Designing an antibody Fv against a bacterial HPr protein

The site on this HPr family phosphocarrier protein posed a problem of mixed chemistry. Its strands, loops and a stretch of helix placed aromatic and aliphatic side chains close to both acidic and basic ones. A binder had to cover the greasy parts while compensating any charged group that it took away from water.

The target sequence was: MKTYMLDLNSIDRVKGFVSAIEKFDGYFDIATGRYVVDAKSIMGIFSMDLNRKIEFRILETNAQISEVEAAIAPYLA

The starting Fv was: VH: QVQLQESGPGLVKPSETLSVTCTVSGGSISDYYTNWGWIRQPPGKGLEWIGSIYVSRSTTYNPSLKSRVTISVDTSKNQFSLKLSSVTAADTAVYYCAREPWLPLNEFIYEQLYIVDHWGQGTLVTVSS VL: DIQMTQSPSTLSASVGDSVTITCRASQSIDDDLAWYQQKPGKAPKLLIYKADTLQSGVPSRFSGSGSGTEFTLTISSLQPDDFATYYCQQDYTNNYTFGQGTKLEIK

Predicted structure:
């Protein structure tokens, strides 16, 4: 499981991130401590405390990891 | 309804590897909102967590056993397995597999807990010559 | 490791009594505490999680309380089916640990 730290401290960054990740098939999470949401759920992400450290996790995908990494690069912390 | 069933040899010789497999029915081991664990209980004694696995990829182990423990998953059989190497008489116990569900807080957010809501029936593994 | 200490180790009571079992953690674990019941030859059964939340299907005569380092399980109006061993468990960390158990015996 590969994990990345994100900065999603604005509405535009959340929207951009979700748009970037939606095109990949697979299962991806956003976590703050013990609280976890689906990375493709814009409503779920907005329900989190985005002032805390945000962890993005690649759980399962048929996509090339390098392509996912490139897509999320603008949103890395 | 989720059910868990342990299987494996009931007798293991000292210094060999103990192996137990848990078969899950009524649910999927690939569920992304659940951990799957192993817990043991020596006869007449208390409960000891051995290790847990999340989504067949991330394992956590009891620090006291970590050097001897491997947990693996076979998603095609809906099973997960425990291997404990270099066993001694102190490893004689009933071995339980466990489901550790996450708590849905609302329709979007889960809280990752480490509670056990379903246990297998347990299988006694005896370490003896 | 977070150590969980139960008291008493053994408790004798009669049907209809109310009893309280105590669990103490070696550090604060907030409300991340669960209780289990185990009968001889059987797997444990989850009773309570998050210190005071009753698991579905568990009778309301079971209740939990506490936070931080000290927690209690109370069983009101004991039934014959309640004579068993009880374990507390912290789930504050993924390295979860159990108390040593409290055996509830019929008087």
């Amino acid at each position: 499981m590969k994990t990345y730290m994100l900065d999603l401290n604005s509405i535009d960054r959340v929207k951009g991130f979700v748009s970037a990740i939606e095109k990949f098939d697979g299962y991806f999470d956003i976590a703050t401590g013990r609280y976890v949401v689906d990375a493709k759920s814009i409503m779920g992400i907005f329900s989190m405390d985005l002032n805390r450290k945000i962890e993005f996790r690649i759980l399962e995908t048929n996509a090339q990891i390098s392509e996912v990494e490139a897509a999320i690069a603008p949103y890395l912390a | 309804q989720v059910q868990l069933q342990e299987s494996g040899p009931g007798l293991v010789k000292p210094s060999e590897t103990l192996s137990v497999t848990c078969t899950v029915s009524g649910g999927s081991i690939s569920d992304y909102y659940t951990n799957w664990g192993w817990i043991r209980q020596p006869p007449g004694k208390g409960l000891e967590w051995i290790g847990s696995i999340y989504v067949s990829r991330s394992t956590t182990y009891n620090p006291s056993l970590k050097s001897r423990v491997t947990i693996s998953v076979d998603t095609s059989k809906n099973q997960f397995s425990l291997k404990l190497s270099s066993v001694t008489a102190a490893d004689t116990a009933v071995y339980y597999c466990a489901r550790e569900p996450w708590l849905p807080l609302n329709e979007f957010i889960y809280e990752q807990l480490y509670i056990v809501d379903h246990w297998g029936q347990g299988t006694l593994v005896t370490v003896s010559s | 490791d977070i150590q969980m200490t139960q008291s008493p180790s053994t408790l004798s009571a009669s049907v209809g009594d109310s009893v309280t079992i105590t669990c103490r953690a070696s550090q604060s674990i907030d409300d991340d505490l669960a209780w289990y019941q185990q009968k001889p030859g059987k797997a444990p059964k989850l009773l309570i999680y998050k210190a005071d939340t009753l698991q579905s299907g568990v009778p309301s005569r079971f209740s939990g309380s506490g936070s931080g380092t000290e927690f209690t399980l109370t069983i009101s109006s004991l039934q014959p089916d309640d004579f068993a061993t009880y374990y507390c468990q912290q789930d504050y960390t993924n390295n979860y640990t159990f108390g040593q158990g409290t055996k509830l015996e019929i008087k």

Residues are numbered sequentially along each chain; binder residues carry VH or VL, and all others belong to the target. Every structure and effect described here was computed, not measured.

In the starting model, CDR-H3 ran along the target from Arg34 to Val37 and reached the helix at Met43, Gly44 and Ser47. CDR-H1 and CDR-H2 faced Tyr27, Leu59 and Glu60, while VL Asp32 and VL Asp91 paired with Arg34. Each round made one substitution in the best design so far.

Round 1 tested VH E111T in CDR-H3, where the glutamate had packed against Tyr35. The substitution appeared detrimental to predicted binding and was dropped. Threonine only grazed Arg34 and Tyr35, and the hydrogen bonds from VH Tyr33 to Tyr27 and from VH Arg57 to the Leu59 backbone disappeared. A short, branched side chain probably could not lie along the ring as glutamate had.

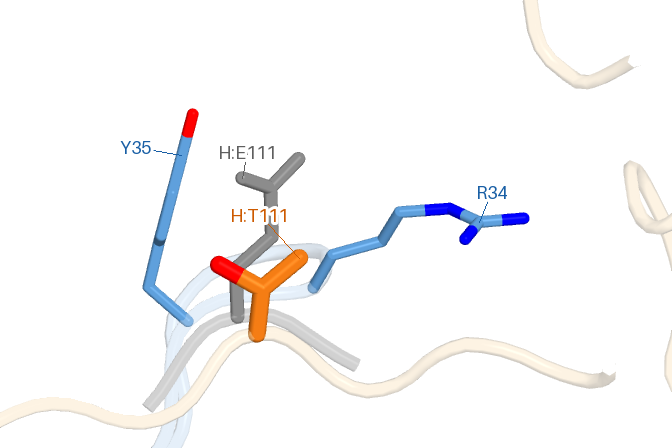
VH E111T is shown near Arg34 and Tyr35, with the old side chain in gray, the new one in orange and target residues in blue. Here and below, any dashes link polar atoms that lie close in one sampled model; the discussion ignores those that don't recur across predictions.

Round 2 made VH F108S, replacing a CDR-H3 ring that had rested on Met43 and Gly44. This binder was predicted to engage the target less tightly than the best design so far, and was set aside. Serine made only glancing contacts, around Val36 to Asp38, Ser41 and Gly44. Glycine leaves room on a helix surface for a flat ring, and serine was presumably too small and polar to fill it.

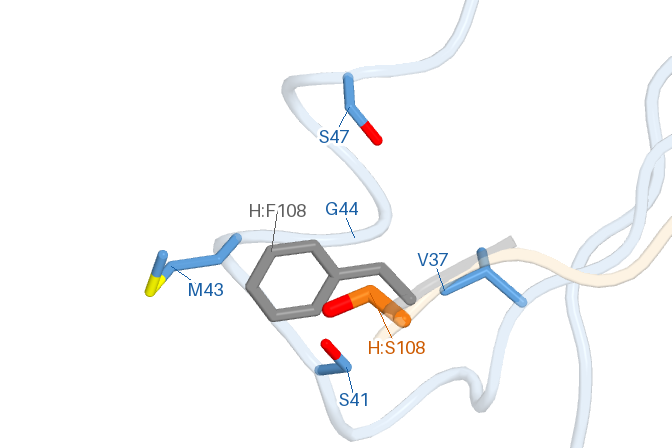
VH F108S is shown with Val37, Ser41, Met43, Gly44 and Ser47.

Round 3 moved to CDR-L2 with VL D52S, at an aspartate that had no lasting contact with the target. The computed effect on binding was negligible, so aspartate stayed. Serine made no lasting contact either, suggesting that the position lay outside the working interface.

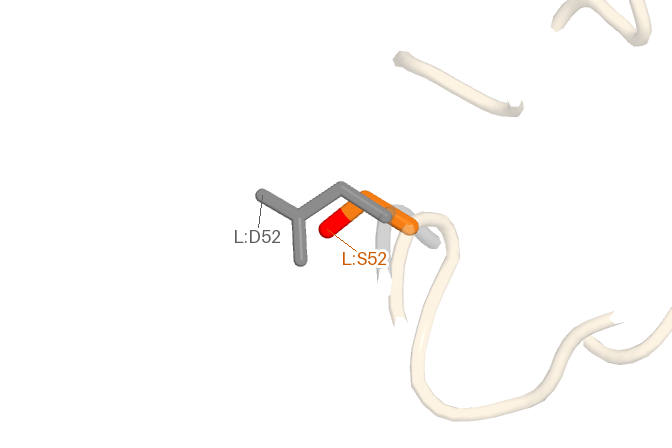
VL D52S is shown with no target residue near enough to draw.

Round 4 tried VH Y54S in CDR-H2, where tyrosine had packed against Leu59. With serine in place, the binder was predicted to match the best design so far, and the change was not kept. Serine did not reach the target, and the hydrogen bonds lost in round 1 vanished again. Neither they nor the ring's contact seemed essential.

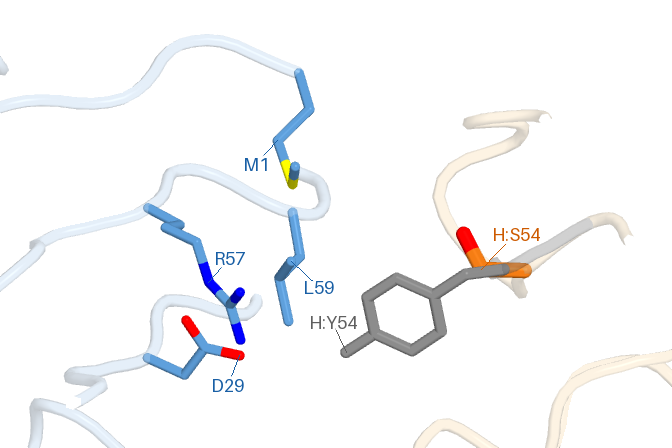
VH Y54S is shown with Met1, Asp29, Arg57 and Leu59 of the target.

Round 5 used VH Y54F to remove only the hydroxyl from that same ring beside Leu59. It appeared inconsequential for predicted binding, and tyrosine was retained. Phenylalanine packed on Met1 as well as Leu59, and VH Glu111 gained a salt bridge to Arg34. Since tyrosine, phenylalanine and serine fared alike, this position apparently contributed little.

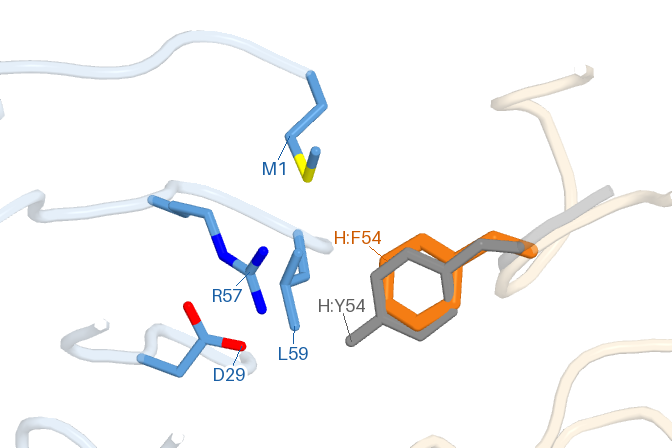
VH Y54F is shown with Met1, Asp29, Arg57 and Leu59 of the target.

Round 6 introduced VL D32Y in CDR-L1, replacing an aspartate that had formed a salt bridge with Arg34. The binder was predicted to engage the target more tightly, and it became the best design so far. The new tyrosine packed against Arg34, as did VH Tyr114, and VL Tyr92 added a backbone hydrogen bond to it. Arginine's flat, charged end stacks well on aromatic rings. With VL Asp91 still supplying a countercharge, a ring was probably worth more than another carboxylate.

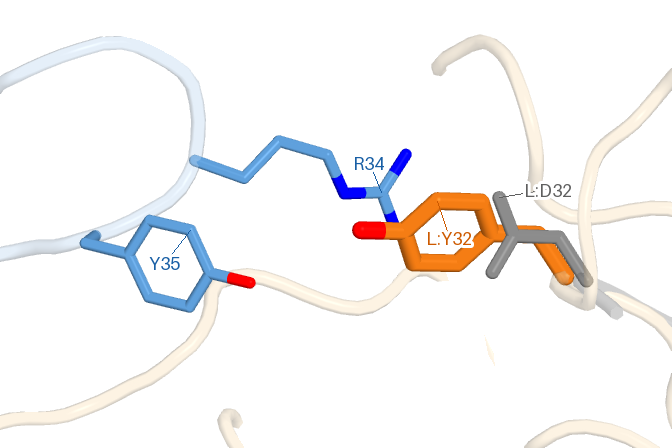
VL D32Y is shown beside Arg34 and Tyr35.

Round 7 tested VH Y32R in CDR-H1, where tyrosine had packed on Tyr27 and hydrogen-bonded to Glu60. The computed effect on binding was favorable, and the arginine was carried forward alongside VL Tyr32. It gave up the Glu60 bond but still packed on Tyr27, lay against Asp38, hydrogen-bonded to the Phe28 backbone and formed salt bridges with Asp29 and Asp38. Its long stem and positive tip seemed well suited to an aromatic ring flanked by acids.

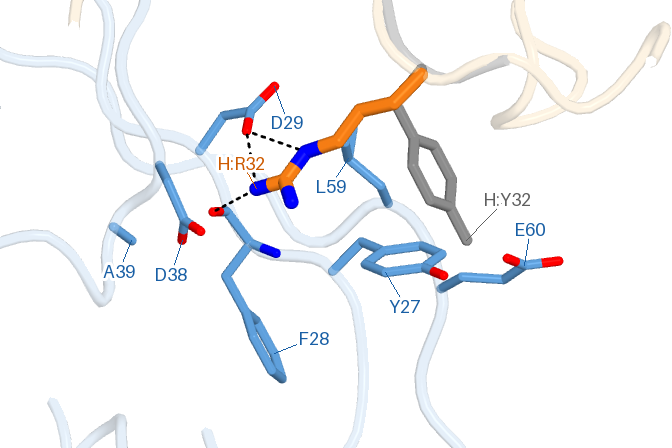
VH Y32R is shown among Tyr27, Phe28, Asp29, Asp38 and Glu60.

Round 8 made VL D91W in CDR-L3, where aspartate had held Arg34 through a salt bridge and a backbone hydrogen bond. With tryptophan in place, the binder was predicted to fall far below the best design so far, and it was discarded. The ring packed on Arg34 and the backbone bond survived, but the salt bridge was gone, as was one of the hydrogen bonds from VH Gln112. A new bridge from VH Glu111 did not compensate. The enclosed arginine may have needed a countercharge at this particular spot, although tryptophan's bulk could also have been at fault.

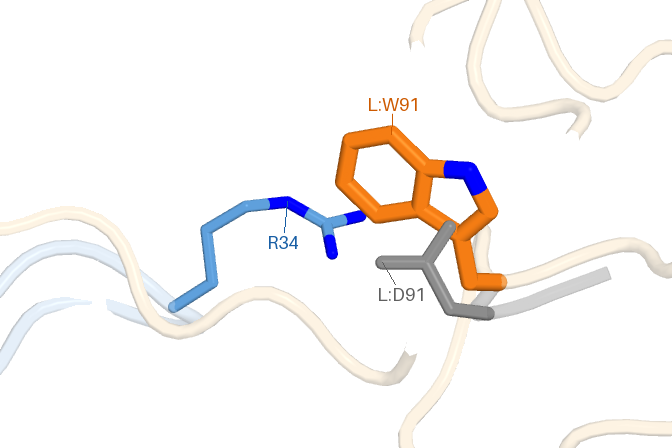
VL D91W is shown next to Arg34.

Round 9 examined VH Y110N in CDR-H3, at a residue whose backbone had hydrogen-bonded to that of Val36. The substitution appeared to make no difference to predicted binding and was not adopted. Asparagine kept the same bond, which plausibly asked little of the side chain.

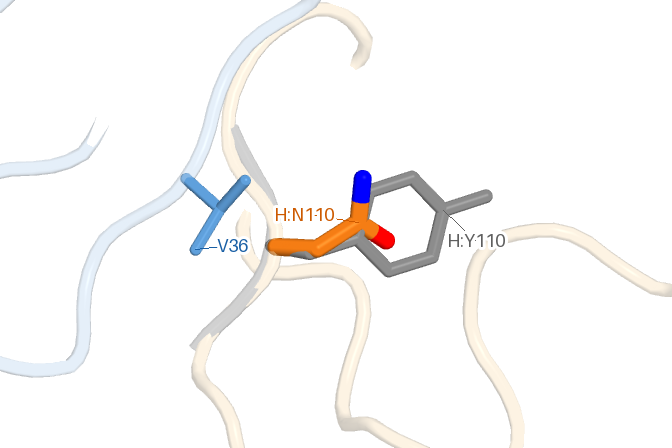
VH Y110N is shown next to Val36.

Round 10 tried VH S56H in CDR-H2, where serine had by then come to rest against Met1 and Leu59. The binder was expected to engage the target about as tightly as before, so serine remained. Histidine packed on Tyr27 instead, VH Tyr54 left Leu59, and VH Arg57 moved against the target's like-charged Arg57. The gains and losses may simply have cancelled.

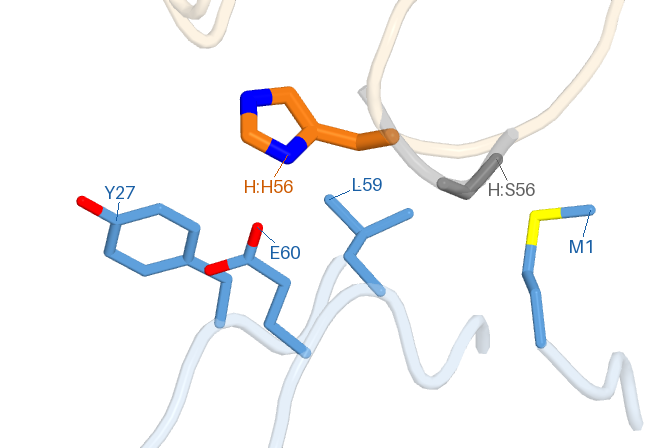
VH S56H is shown with Met1, Tyr27, Leu59 and Glu60.

Round 11 made VH L113Y in CDR-H3, at a leucine that had only brushed Arg34. The computed effect on binding was essentially nil, and leucine was kept. Tyrosine was equally marginal, though VH Gln112 now packed on Arg34. Merely being near the arginine was apparently not enough for a ring to help.

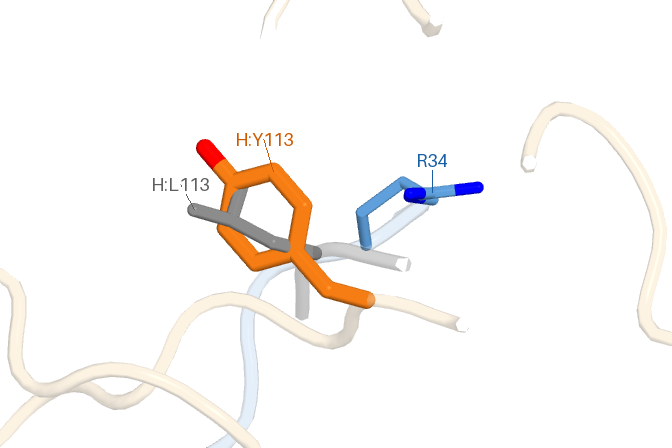
VH L113Y is shown near Arg34.

Round 12 returned to the serine against Met1 and Leu59 with VH S56Y. With tyrosine in place, the binder was predicted to outbind the best design so far, and it took over that role. The ring packed across Tyr27, Leu59 and Glu60. As with histidine, VH Tyr54 left Leu59 and the target's Arg57 was approached by VH Arg57. Tyrosine's broader coverage probably outweighed these changes where histidine's had not.

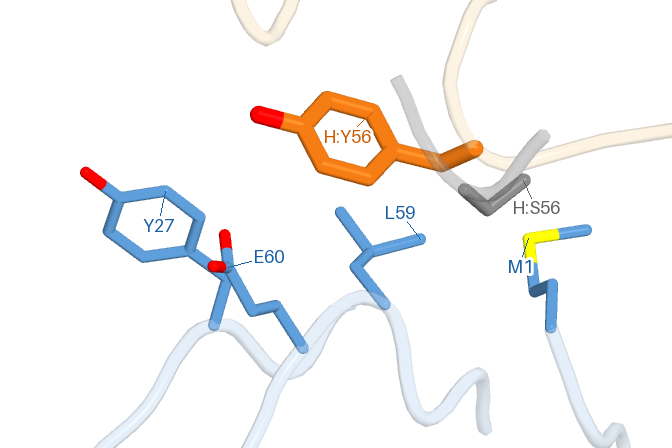
VH S56Y is shown with Met1, Tyr27, Leu59 and Glu60.

Round 13 tested VH R32I, removing the arginine that had packed on Tyr27, Asp38 and Leu59, bonded to the Phe28 backbone and paired with Asp29 and Asp38. The substitution appeared detrimental to predicted binding, and arginine stayed. Isoleucine kept only the Tyr27 contact. Since tyrosine had offered that too, arginine's advantage likely came from its reach and its charged, hydrogen-bonding tip.

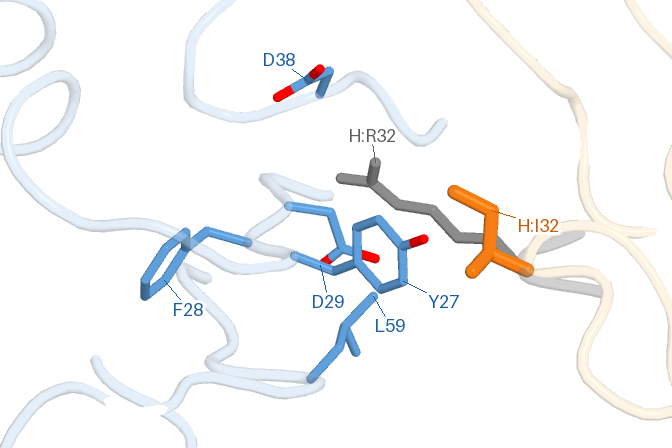
VH R32I is shown with Tyr27, Phe28, Asp29, Asp38 and Leu59.

Round 14 made VH Y33R next door in CDR-H1, where tyrosine had been only skimming Asp29 and Asp38. This binder was predicted to hold the target about as tightly as the best design so far, and was not pursued. The arginine did form a salt bridge with Asp29. Perhaps it added little because VH Arg32 already served that acid.

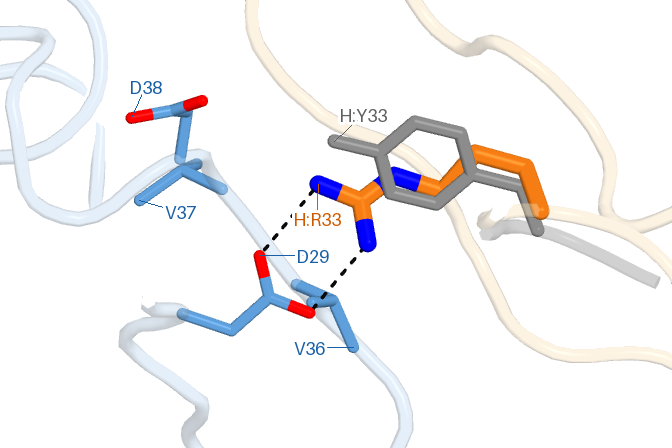
VH Y33R is shown with Asp29, Val36, Val37 and Asp38.

Round 15 tried VH Q112R in CDR-H3, where glutamine had packed on Arg34 and made backbone hydrogen bonds with it. The computed effect on binding was neutral, so glutamine remained. Arginine preserved those contacts, packed on Val36 and bonded to the Gly33 backbone. However, it approached the target's Arg57, and VH Arg32 lost its bridge to Asp29, which may have offset the additions.

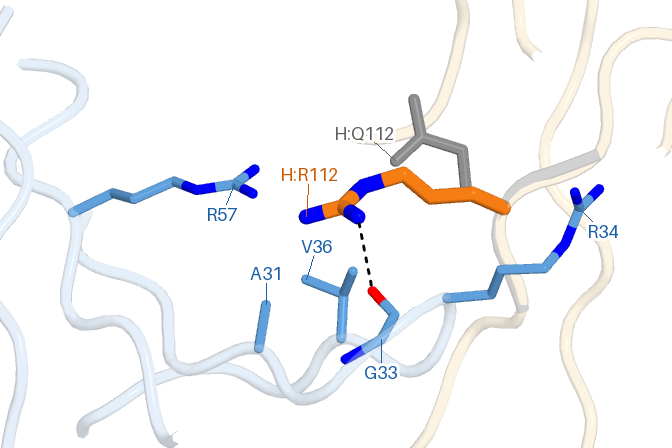
VH Q112R is shown with Gly33, Arg34, Val36 and Arg57 of the target.

Round 16 made VH I109V, shortening a CDR-H3 side chain that had packed on Tyr35, Val37 and Ser47. With valine in place, the binder was predicted to match the best design so far, and isoleucine was retained. Valine lost Ser47 but held the other contacts, while VH Arg57 gained a salt bridge to Glu55. Covering Tyr35 and Val37 seemed to be enough.

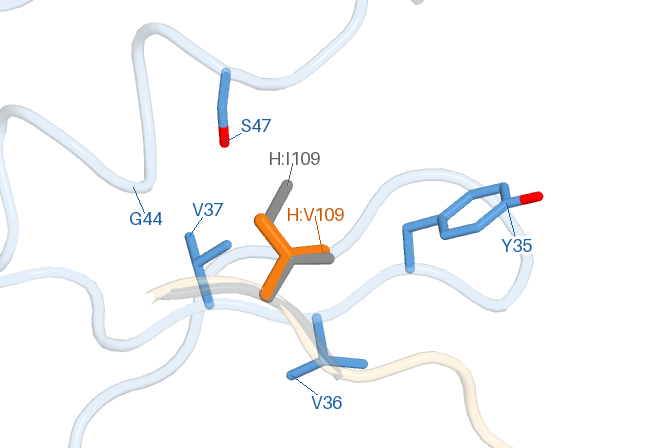
VH I109V is shown with Tyr35, Val37, Gly44 and Ser47.

Round 17 tested VH Y56A, removing the ring that had spanned Tyr27, Leu59 and Glu60. The substitution appeared harmful to predicted binding and was rejected. Alanine made no lasting contact, and the design suffered even though VH Arg57 no longer sat near the target's Arg57. This supported the view that the ring's packing had produced the earlier gain.

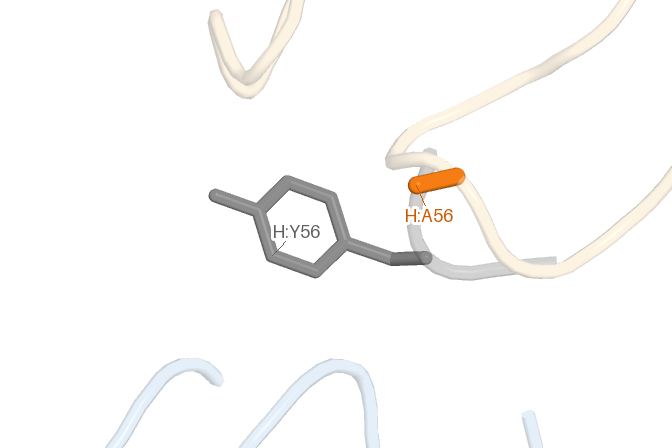
VH Y56A is shown with the old binder overlaid on the new pose and no target residue near enough to draw.

Round 18 made VH Q112D, at the glutamine that had packed on Arg34 and bonded to it through the backbone. The binder was expected to engage the target about as tightly as before, and glutamine stayed. Aspartate preserved these contacts without forming a salt bridge. Because neutral, positive and negative side chains fared alike, the position probably worked mainly through its backbone.

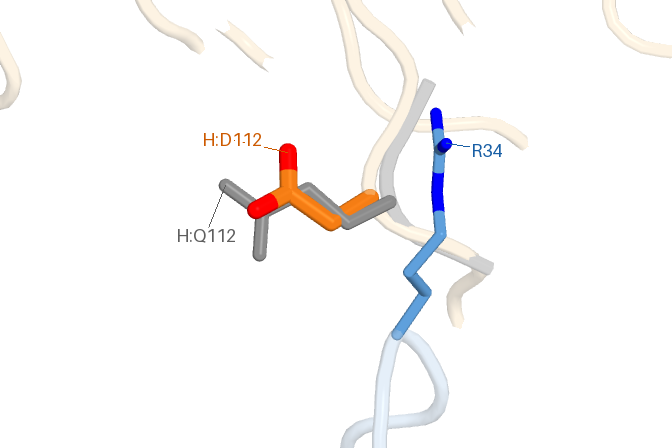
VH Q112D is shown next to Arg34.

The best design overall was that of round 12, carrying VL D32Y + VH Y32R + VH S56Y. It was predicted to bind far better than the starting Fv, and its interface was modelled with confidence.

Its sequence was: VH: QVQLQESGPGLVKPSETLSVTCTVSGGSISDRYTNWGWIRQPPGKGLEWIGSIYVYRSTTYNPSLKSRVTISVDTSKNQFSLKLSSVTAADTAVYYCAREPWLPLNEFIYEQLYIVDHWGQGTLVTVSS VL: DIQMTQSPSTLSASVGDSVTITCRASQSIDDYLAWYQQKPGKAPKLLIYKADTLQSGVPSRFSGSGSGTEFTLTISSLQPDDFATYYCQQDYTNNYTFGQGTKLEIK

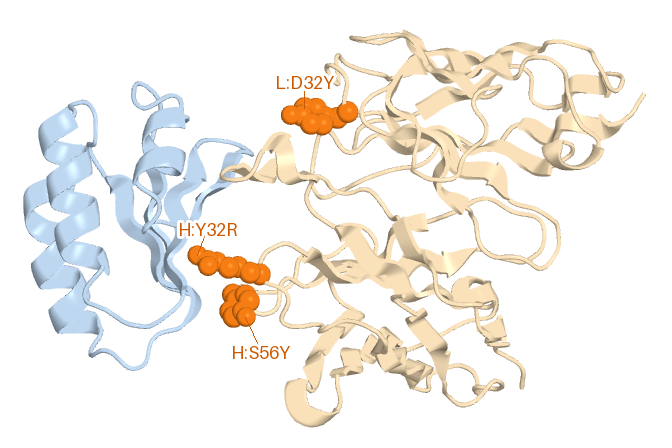
The whole final complex is shown with the target in pale blue, the binder in pale orange and the side chains that differ from the start as orange spheres.

Taken together, the predictions favored surrounding Arg34 with an aromatic ring at VL 32 and an aspartate at VL 91. They favored a long, positive side chain at VH 32 to reach Asp29 and Asp38, and a large ring at VH 56 across Tyr27, Leu59 and Glu60. In CDR-H3 they favored phenylalanine at VH 108 over Met43 and Gly44, and glutamate over threonine at VH 111 against Tyr35. Either isoleucine or valine served at VH 109, while VH 110 and VH 112 supplied backbone hydrogen bonds and tolerated the side chains tried. Changes at VL 52 and at VH 33, 54 and 113 offered no gain. The things to avoid were small side chains at VH 56, 108 and 111, the loss of the charged tip at VH 32 and, above all, a bulky neutral ring in place of VL Asp91.